Scientist: What surface does this minibinder cover?

Colleague: A patch of helices and adjoining loops on a PilT domain-containing protein from Comamonadaceae, where nonpolar side chains lie among charged and polar ones.

Scientist: Here is the target: MRVLVDTNALIYLLDKRSPRNIQDRLKGLVEDIDKTRGQLIIPTLVVTEYLVGAGSAGKALLDALMSSRFVLVAPFDHVAAEECAAMQATANATGNKRHPLGRNTAWQKVKVDRQILAIAKVRNASVVADDEDVCKLAKDWGIPFATTSELPLPEWAKQLHLVGVPPPSINSPTTLRPIKV

And the starting binder: SDEEIVEEIEAFLKEYLPDDYDPEDEEFLRKLSPEDIIELSTLGFLMKIIKRSGGQRSGVKTFRRLFKAYKRQQQ

Predicted structure:
């Protein structure tokens, strides 16, 4: 299984202040990717955004994660750029444009979100993201996605938390284990 | 509970850093903030993953550095 994470998901996995339920779900996802010999895909754009706020301890945690053989740090390369352009042109032609909010920050965020999802598309990855705009764009582009709260709790965590509702199917991440309640 | 997390960290230290284990580490771990305990447990999780993939040397050094930094901060 190939799964791309956005900045919020990466922070939830690694930051000591993250909600434990969400963090345990993400730890379970990482375990499943490792056991299935899949890839955890971290865009270079996400690495930059994470490191801005991480400090030395947060950097050490990211370095430890990235030392794993199943982690791929993926750039926005020319293949991803061509895919991004093709999908944007299709959205414009069908009237599925996102209205600029009239703010430079919102416009720049939309550009970054498109680049992240283009990387997911060219890598045949599903996306784990908590950003509503990323999820809506993934849906529009036909990219499988889930929020962090929709991830299953791993079996070892279920005794510490409420029994979870099974998550929506992520098209690419087929679990080796059944989702349990 | 913080006590269960401390026990997991102690077991991890004994497995991965047996030469660095100090009986005073149990008392030190109880003085850590809940956030620091969670951060150490997250690193322990990553170390287990790295051990399965065969890259554990660099992760063990990272854990040792963080643990010793927390010890210095509390003393």
């Amino acid at each position: 299984m190939r799964v791309l994470v956005d900045t919020n998901a990466l922070i939830y996995l690694l930051d000591k202040r993250s909600p434990r339920n969400i963090q345990d779900r993400l730890k379970g996802l990482v375990e499943d990717i490792d056991k299935t010999r899949g890839q955890l895909i971290i865009p270079t754009l996400v690495v930059t955004e994470y490191l801005v706020g991480a400090g030395s301890a947060g950097k050490a945690l990211l370095d430890a994660l990235m030392s794993s053989r199943f982690v791929l740090v993926a750039p926005f390369d020319h293949v991803a750029a061509e895919e991004c352009a093709a999908m944007q042109a299709t959205a414009n032609a069908t009237g599925n444009k996102r209205h600029p909010l009239g703010r430079n920050t919102a416009w720049q965020k939309v550009k970054v979100d498109r680049q992240i999802l283009a990387i997911a598309k060219v890598r045949n990855a599903s996306v784990v993201a908590d950003d509503e705009d990323v999820c809506k764009l993934a849906k529009d582009w036909g990219i499988p996605f889930a929020t962090t709260s929709e991830l299953p709790l791993p079996e070892w965590a279920k005794q510490l938390h409420l029994v979870g509702v099974p998550p929506p199917s992520i098209n690419s991440p087929t679990t080796l284990r059944p989702i349990k309640v | 509970s913080d006590e269960e997390i401390v026990e997991e960290i102690e077991a991890f230290l004994k497995e991965y850093l047996p030469d660095d284990y100090d009986p005073e580490d149990e008392e030190f771990l109880r003085k850590l903030s809940p956030e620091d305990i969670i951060e150490l447990s997250t690193l322990g999780f990553l170390m287990k993953i790295i051990k399965r993939s065969g890259g554990q040397r660099s992760g063990v050094k990272t854990f040792r550095r963080l643990f010793k930094a927390y010890k210095r901060q509390q003393q």

How do they meet?

Colleague: Mostly through the binder's third helix, with some contact from its fourth. All structures and effects here come from calculation, not experiment. Each round is compared with the baseline, the best design so far.

Scientist: What happens with Phe45Tyr and Leu46Tyr?

Colleague: Predicted affinity decreases sharply, so the start remains the baseline. In helix 3, Phe45 lies against target Lys27, Val30 and Glu31, and Leu46 against target Leu65. The variant has no reliably predicted placement. Added hydroxyls or bulk may suit this partly nonpolar patch poorly, but neither change is isolated.

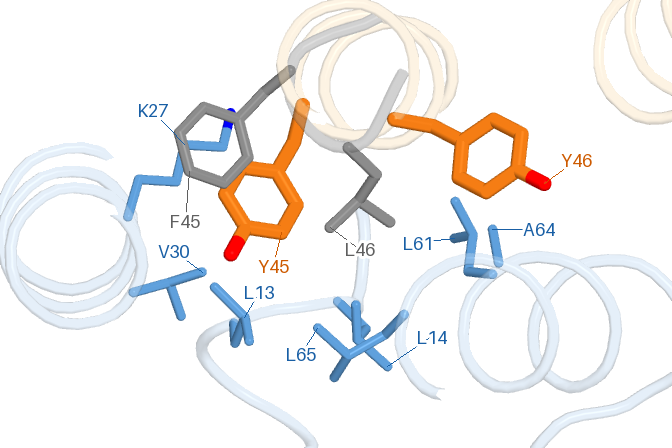
Phe45Tyr and Leu46Tyr overlaid on the baseline pose near target Lys27, Val30 and Leu65, with old side chains gray, new ones orange and target residues blue. These views use one predicted model apiece and draw its polar contacts as dashes; a bond that most other predictions lack is treated as absent in the text.

Scientist: And Gln73Glu?

Colleague: Computed binding is about level, and the baseline stays. Neither side chain at this helix 4 position makes lasting contact with the target.

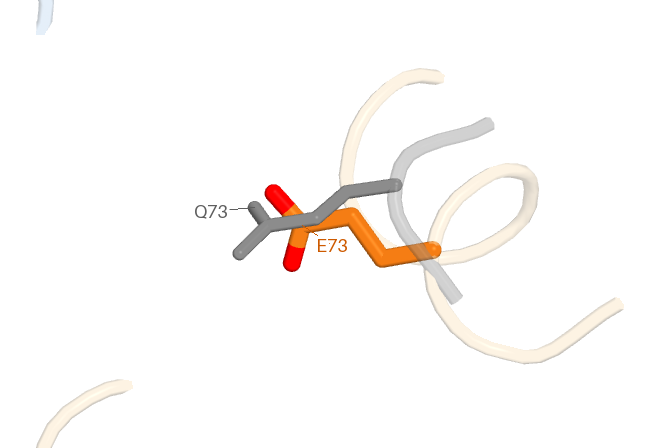
Gln73Glu, with no target residue near enough to draw.

Scientist: How about Ile38Val, Phe45Tyr and Ile49Thr?

Colleague: The calculation strongly disfavors them, and they are dropped. Ile38 rests on target Arg20, and Ile49 on target Glu31, Asp34 and Phe70, beside the patch under Phe45. After the changes, the binder's placement is uncertain. Tyr45 is a suspect, appearing in both losses, though trimming two isoleucines could also cost packing.

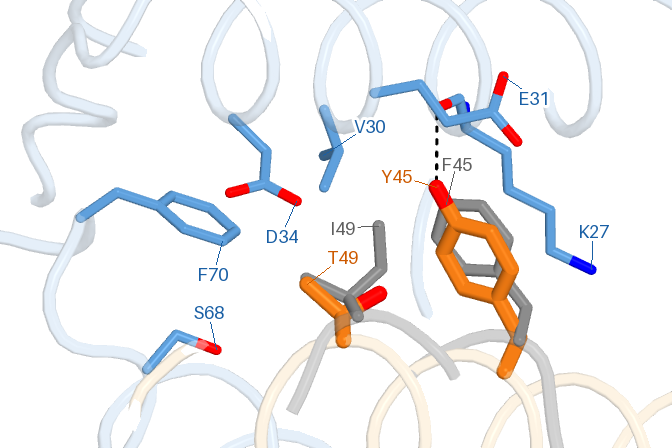
Phe45Tyr and Ile49Thr with target Lys27, Val30, Glu31, Asp34 and Phe70.

Scientist: What do Asp36Tyr, Gly54Trp and Thr62Lys do?

Colleague: Predicted affinity hardly moves, so none is kept. Position 36 loses its salt bridge to target Lys16. Trp54 hydrogen-bonds to the backbone of target Ser67, whereas glycine only grazed Arg69. Position 62 leaves target Ala60 and brushes Ser67. The binder shifts, its Lys48 pairing with target Glu31, while packing on target Leu61 and Lys27 is reduced. Gains and losses may cancel.

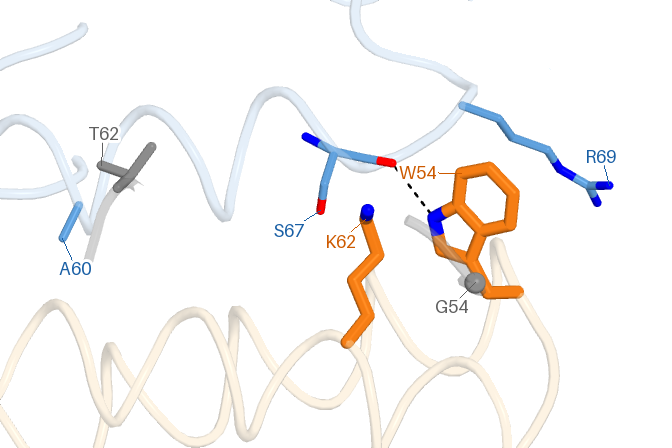
Gly54Trp and Thr62Lys with target Ala60, Ser67 and Arg69.

Scientist: What does the round with Lys51Ile give?

Colleague: A predicted gain, and a new baseline. Neither residue at this helix 3 position steadily touches the target, so the effect is probably indirect. Binder Thr42 now meets target Leu14, and binder Leu46 and Met47 meet target Ala64, although other contacts with target Ala57, Ala60 and Leu61 go. Isoleucine may alter how the helix settles.

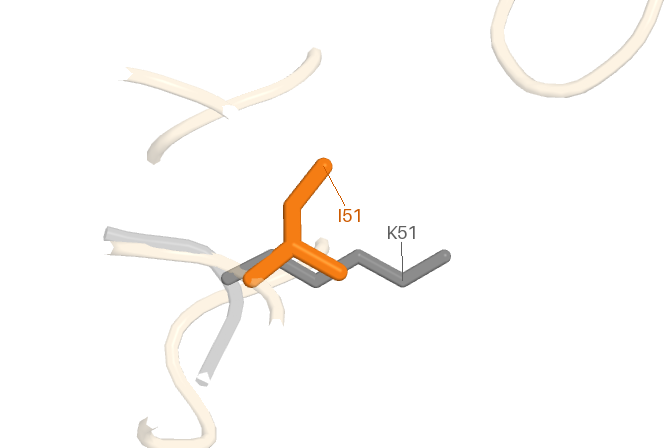
Lys51Ile, with no target residue within drawing range.

Scientist: And Ile38Gln with Ile50His?

Colleague: Computed binding goes up, and both are carried forward. Gln38 keeps isoleucine's contact with target Arg20, adds Lys16 and Gln23, and hydrogen-bonds to Gln23 and the Ser18 backbone. Where Ile50 only skimmed the target, His50 hydrogen-bonds to the side chain and backbone of target Ser67. Binder Thr42 also gains a bond to target Gln23. Both new side chains seem to satisfy polar groups that isoleucine cannot, though their shares are unknown.

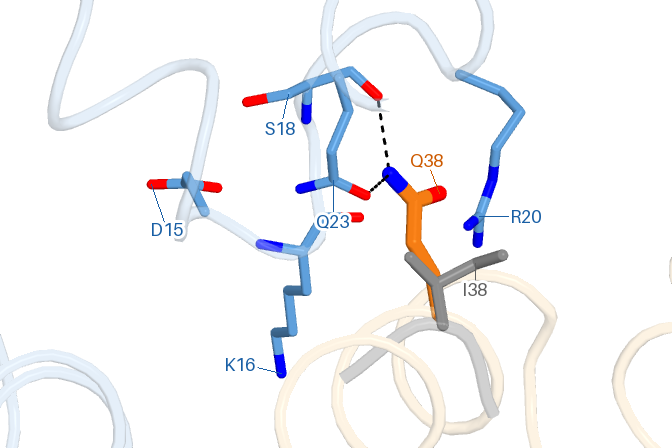
Ile38Gln with target Lys16, Ser18, Arg20 and Gln23.

Scientist: How do Leu46Pro and His50Phe fare?

Colleague: This is expected to be a much weaker binder and is set aside. In the baseline, Leu46 nestles among target Leu61, Ala64 and Leu65, and His50 bonds to target Ser67. The variant yields no dependable bound arrangement. Proline tends to break helices, and phenylalanine lacks histidine's hydrogen-bonding nitrogens, so either could be responsible.

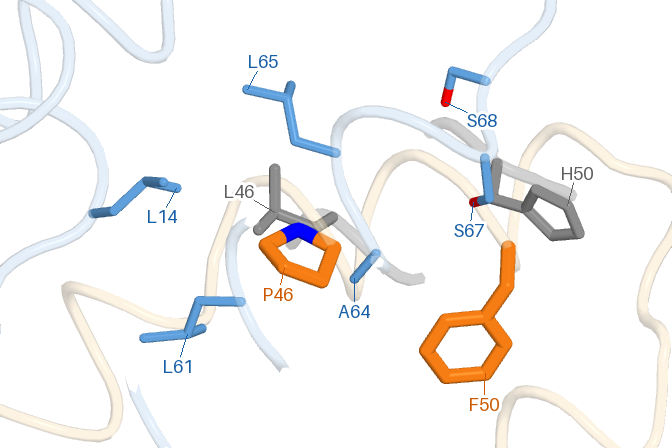
Leu46Pro and His50Phe overlaid on the baseline pose near target Leu61, Ala64, Leu65 and Ser67.

Scientist: What about Gln38Ser, Ile49Asp and Ser53His?

Colleague: A large predicted loss, so the baseline holds. Of glutamine's network, the shorter Ser38 retains only a bond to target Gln23. Asp49 gives up packing on target Glu31 and Phe70 and puts a negative charge near Asp34, which probably repels it. His53 trades contact with target Phe70 for hydrogen bonds to Asp34 and Arg69, apparently too little to compensate.

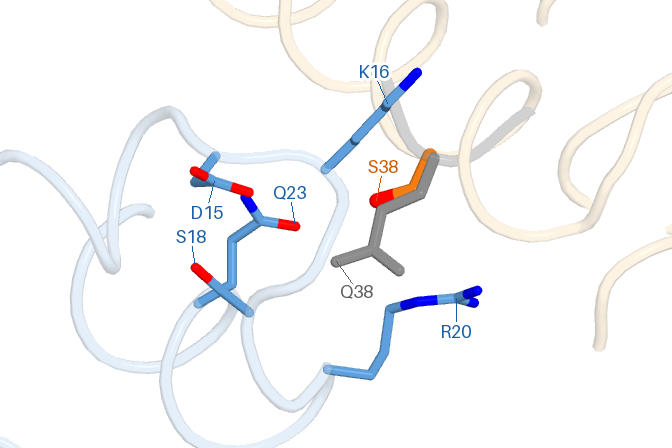
Gln38Ser with target Lys16, Ser18, Arg20 and Gln23.

Scientist: And the round with Glu39Val and Leu46Glu?

Colleague: Computed binding goes down steeply, and neither stays. Glu39 lies against target Lys16 and Leu61, and Leu46 against target Leu61, Ala64 and Leu65, but the variant cannot be placed with confidence. Burying a carboxylate among leucines is a likely cause, though valine, a poor helix former, may contribute.

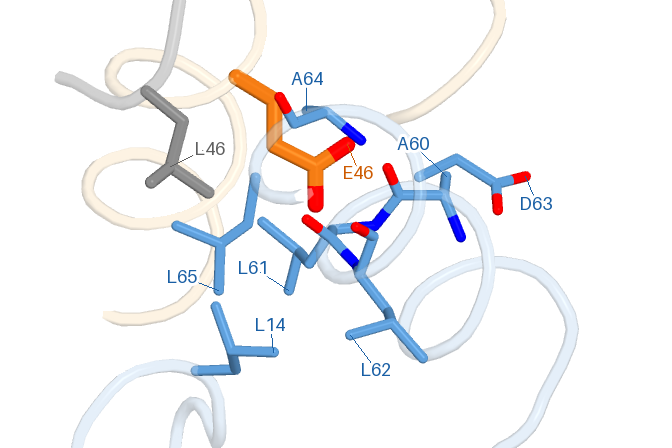
Leu46Glu overlaid on the baseline pose near target Leu61, Ala64 and Leu65.

Scientist: What comes of Glu35Asp?

Colleague: The calculation shows no real preference, so Glu35 remains. Glutamate touches target Lys16 and Arg17, while the shorter aspartate reaches only Lys16. Keeping a negative charge beside this basic loop may be enough.

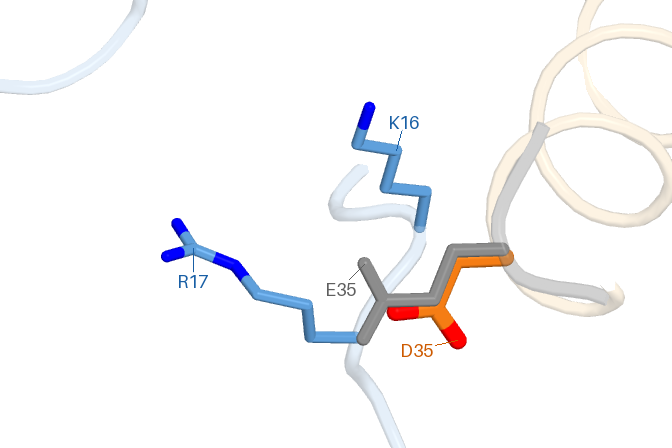
Glu35Asp with target Lys16 and Arg17.

Scientist: How about Glu39Leu, Ile49Leu and Ser58Lys?

Colleague: Predicted affinity increases, and all three enter the baseline. Leu39 touches target Lys16 and Leu61 as glutamate did, perhaps better matching their nonpolar surfaces. Leu49 keeps target Phe70 and exchanges Glu31 for the hydrophobic Val30. Position 58, in helix 4, has no stable contact before or after. The binder shifts, so its His50 bonds to the backbone of target Ala64 and its Arg52 forms a salt bridge with target Asp34, while its Thr42 and Leu43 leave target Leu61. No single change can take the credit.

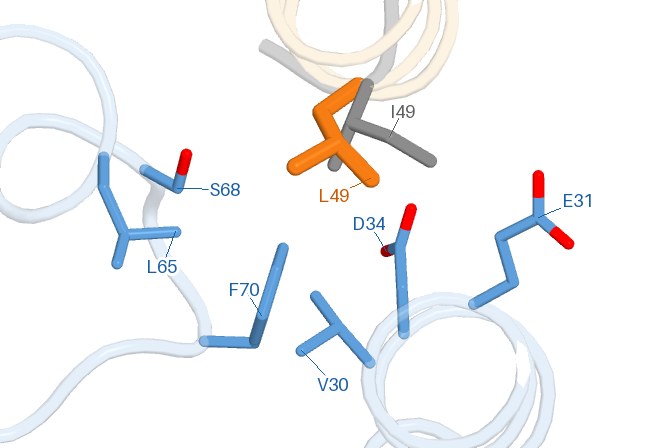
Ile49Leu with target Val30, Glu31, Asp34 and Phe70.

Scientist: What does Gln73Glu do on this baseline?

Colleague: Computed binding is essentially unchanged, and it is not adopted. Gln73 grazes target Ala57. With the binder shifted, Glu73 rests against that residue and hydrogen-bonds to the backbone of target Ser56. An extra bond need not bring a predicted gain.

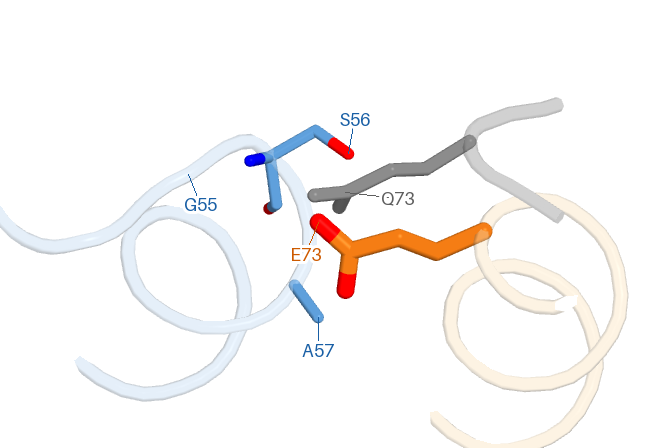
Gln73Glu with target Gly55, Ser56 and Ala57.

Scientist: And Ile5Thr and Ala11Arg together with Gln73Glu?

Colleague: That set is disfavored by the calculation and dropped. In helix 1, position 5 makes no steady contact either way, and Arg11 just reaches target Ile179. Glu73 brushes target Ser56 and Ala57. The binder moves, losing packing from His50 to target Ala64 and from Arg52 to target Lys35. Since Gln73Glu alone is neutral, suspicion falls on the helix 1 changes, perhaps acting through the binder's fold.

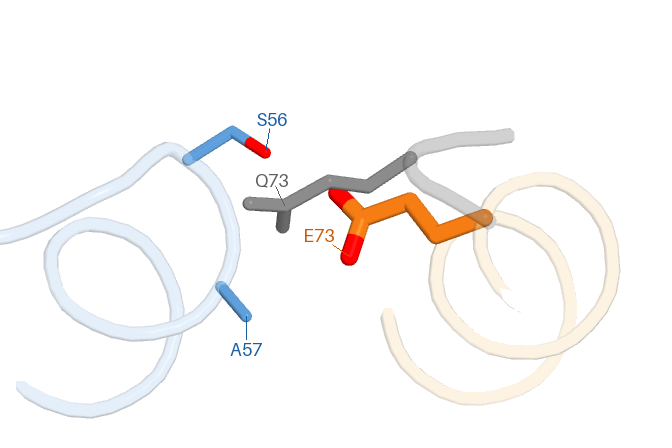
Gln73Glu with target Ser56 and Ala57.

Scientist: What happens with Thr62Ala and Arg65Asp?

Colleague: Predicted affinity decreases, so the baseline stands. Both helix 4 positions lose a light touch on target Ala64. The shifted binder gains packing on target Leu61, but His50 loses its bond to target Ala64, and Arg52 its salt bridge to target Asp34, which may outweigh that.

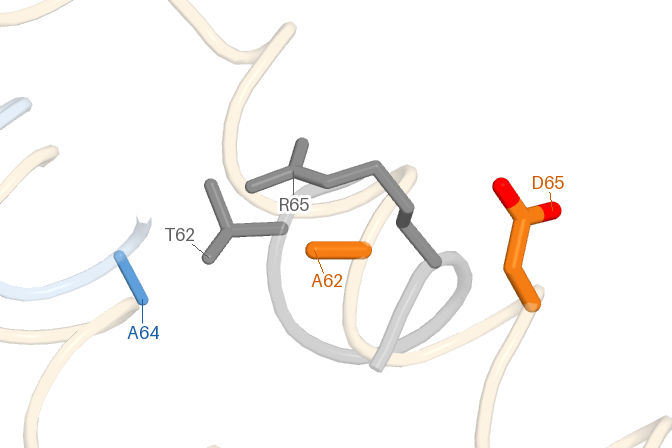
Thr62Ala and Arg65Asp with target Ala64.

Scientist: And Arg65Asp alone?

Colleague: It is expected to be a far weaker binder and is not kept. The glancing contact with target Ala64 disappears and the pose shifts. Binder Asp2 and Pro34 lose their salt bridge and backbone hydrogen bond to target Arg20, and binder Leu49 leaves target Phe70. So faint a contact hardly explains this, and Arg65 may instead help organize the binder. The milder loss in the previous round suggests that Thr62Ala partly offsets it.

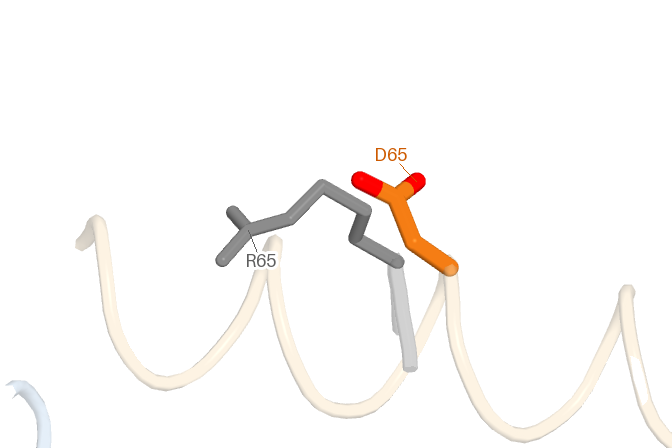
Arg65Asp, with the baseline binder overlaid on the new pose and no target residue near enough to draw.

Scientist: Which design comes out best overall?

Colleague: The one carrying Ile38Gln, Glu39Leu, Ile49Leu, Ile50His, Lys51Ile and Ser58Lys. Its interface is confidently modelled, and the calculation strongly favors it over the start.

Its sequence is: SDEEIVEEIEAFLKEYLPDDYDPEDEEFLRKLSPEDIQLLSTLGFLMKLHIRSGGQRKGVKTFRRLFKAYKRQQQ

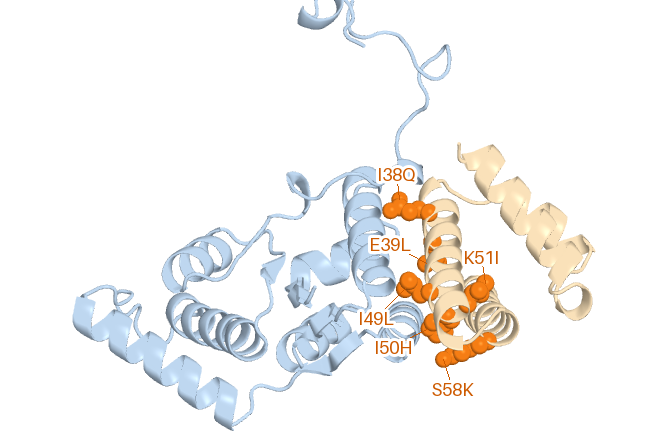
The final complex, with the target pale blue, the binder pale orange and side chains that differ from the start as orange spheres.

Scientist: So what does this target want from a binder?

Colleague: The predictions favor a helix with a nonpolar stripe: Leu39 and Leu46 on target Leu61, Leu46 also on target Leu65, Phe45 on target Lys27 and Val30, and Leu49 on target Val30 and Phe70.

Around it they favor hydrogen-bonding side chains: Gln38 reaching target Ser18, Arg20 and Gln23, Thr42 reaching target Gln23 and Lys27, and His50 reaching target Ala64 and Ser67. Complementary charges sit at either end, with Asp36 against target Lys16 and Arg52 against target Asp34.

They disfavor designs with tyrosine at 45, tyrosine, proline or glutamate at 46, or a shortened residue 38 alongside a polar residue 49, although these appear only in combinations. Positions with little direct contact matter too: the predictions favor isoleucine over lysine at 51, and arginine over aspartate at 65.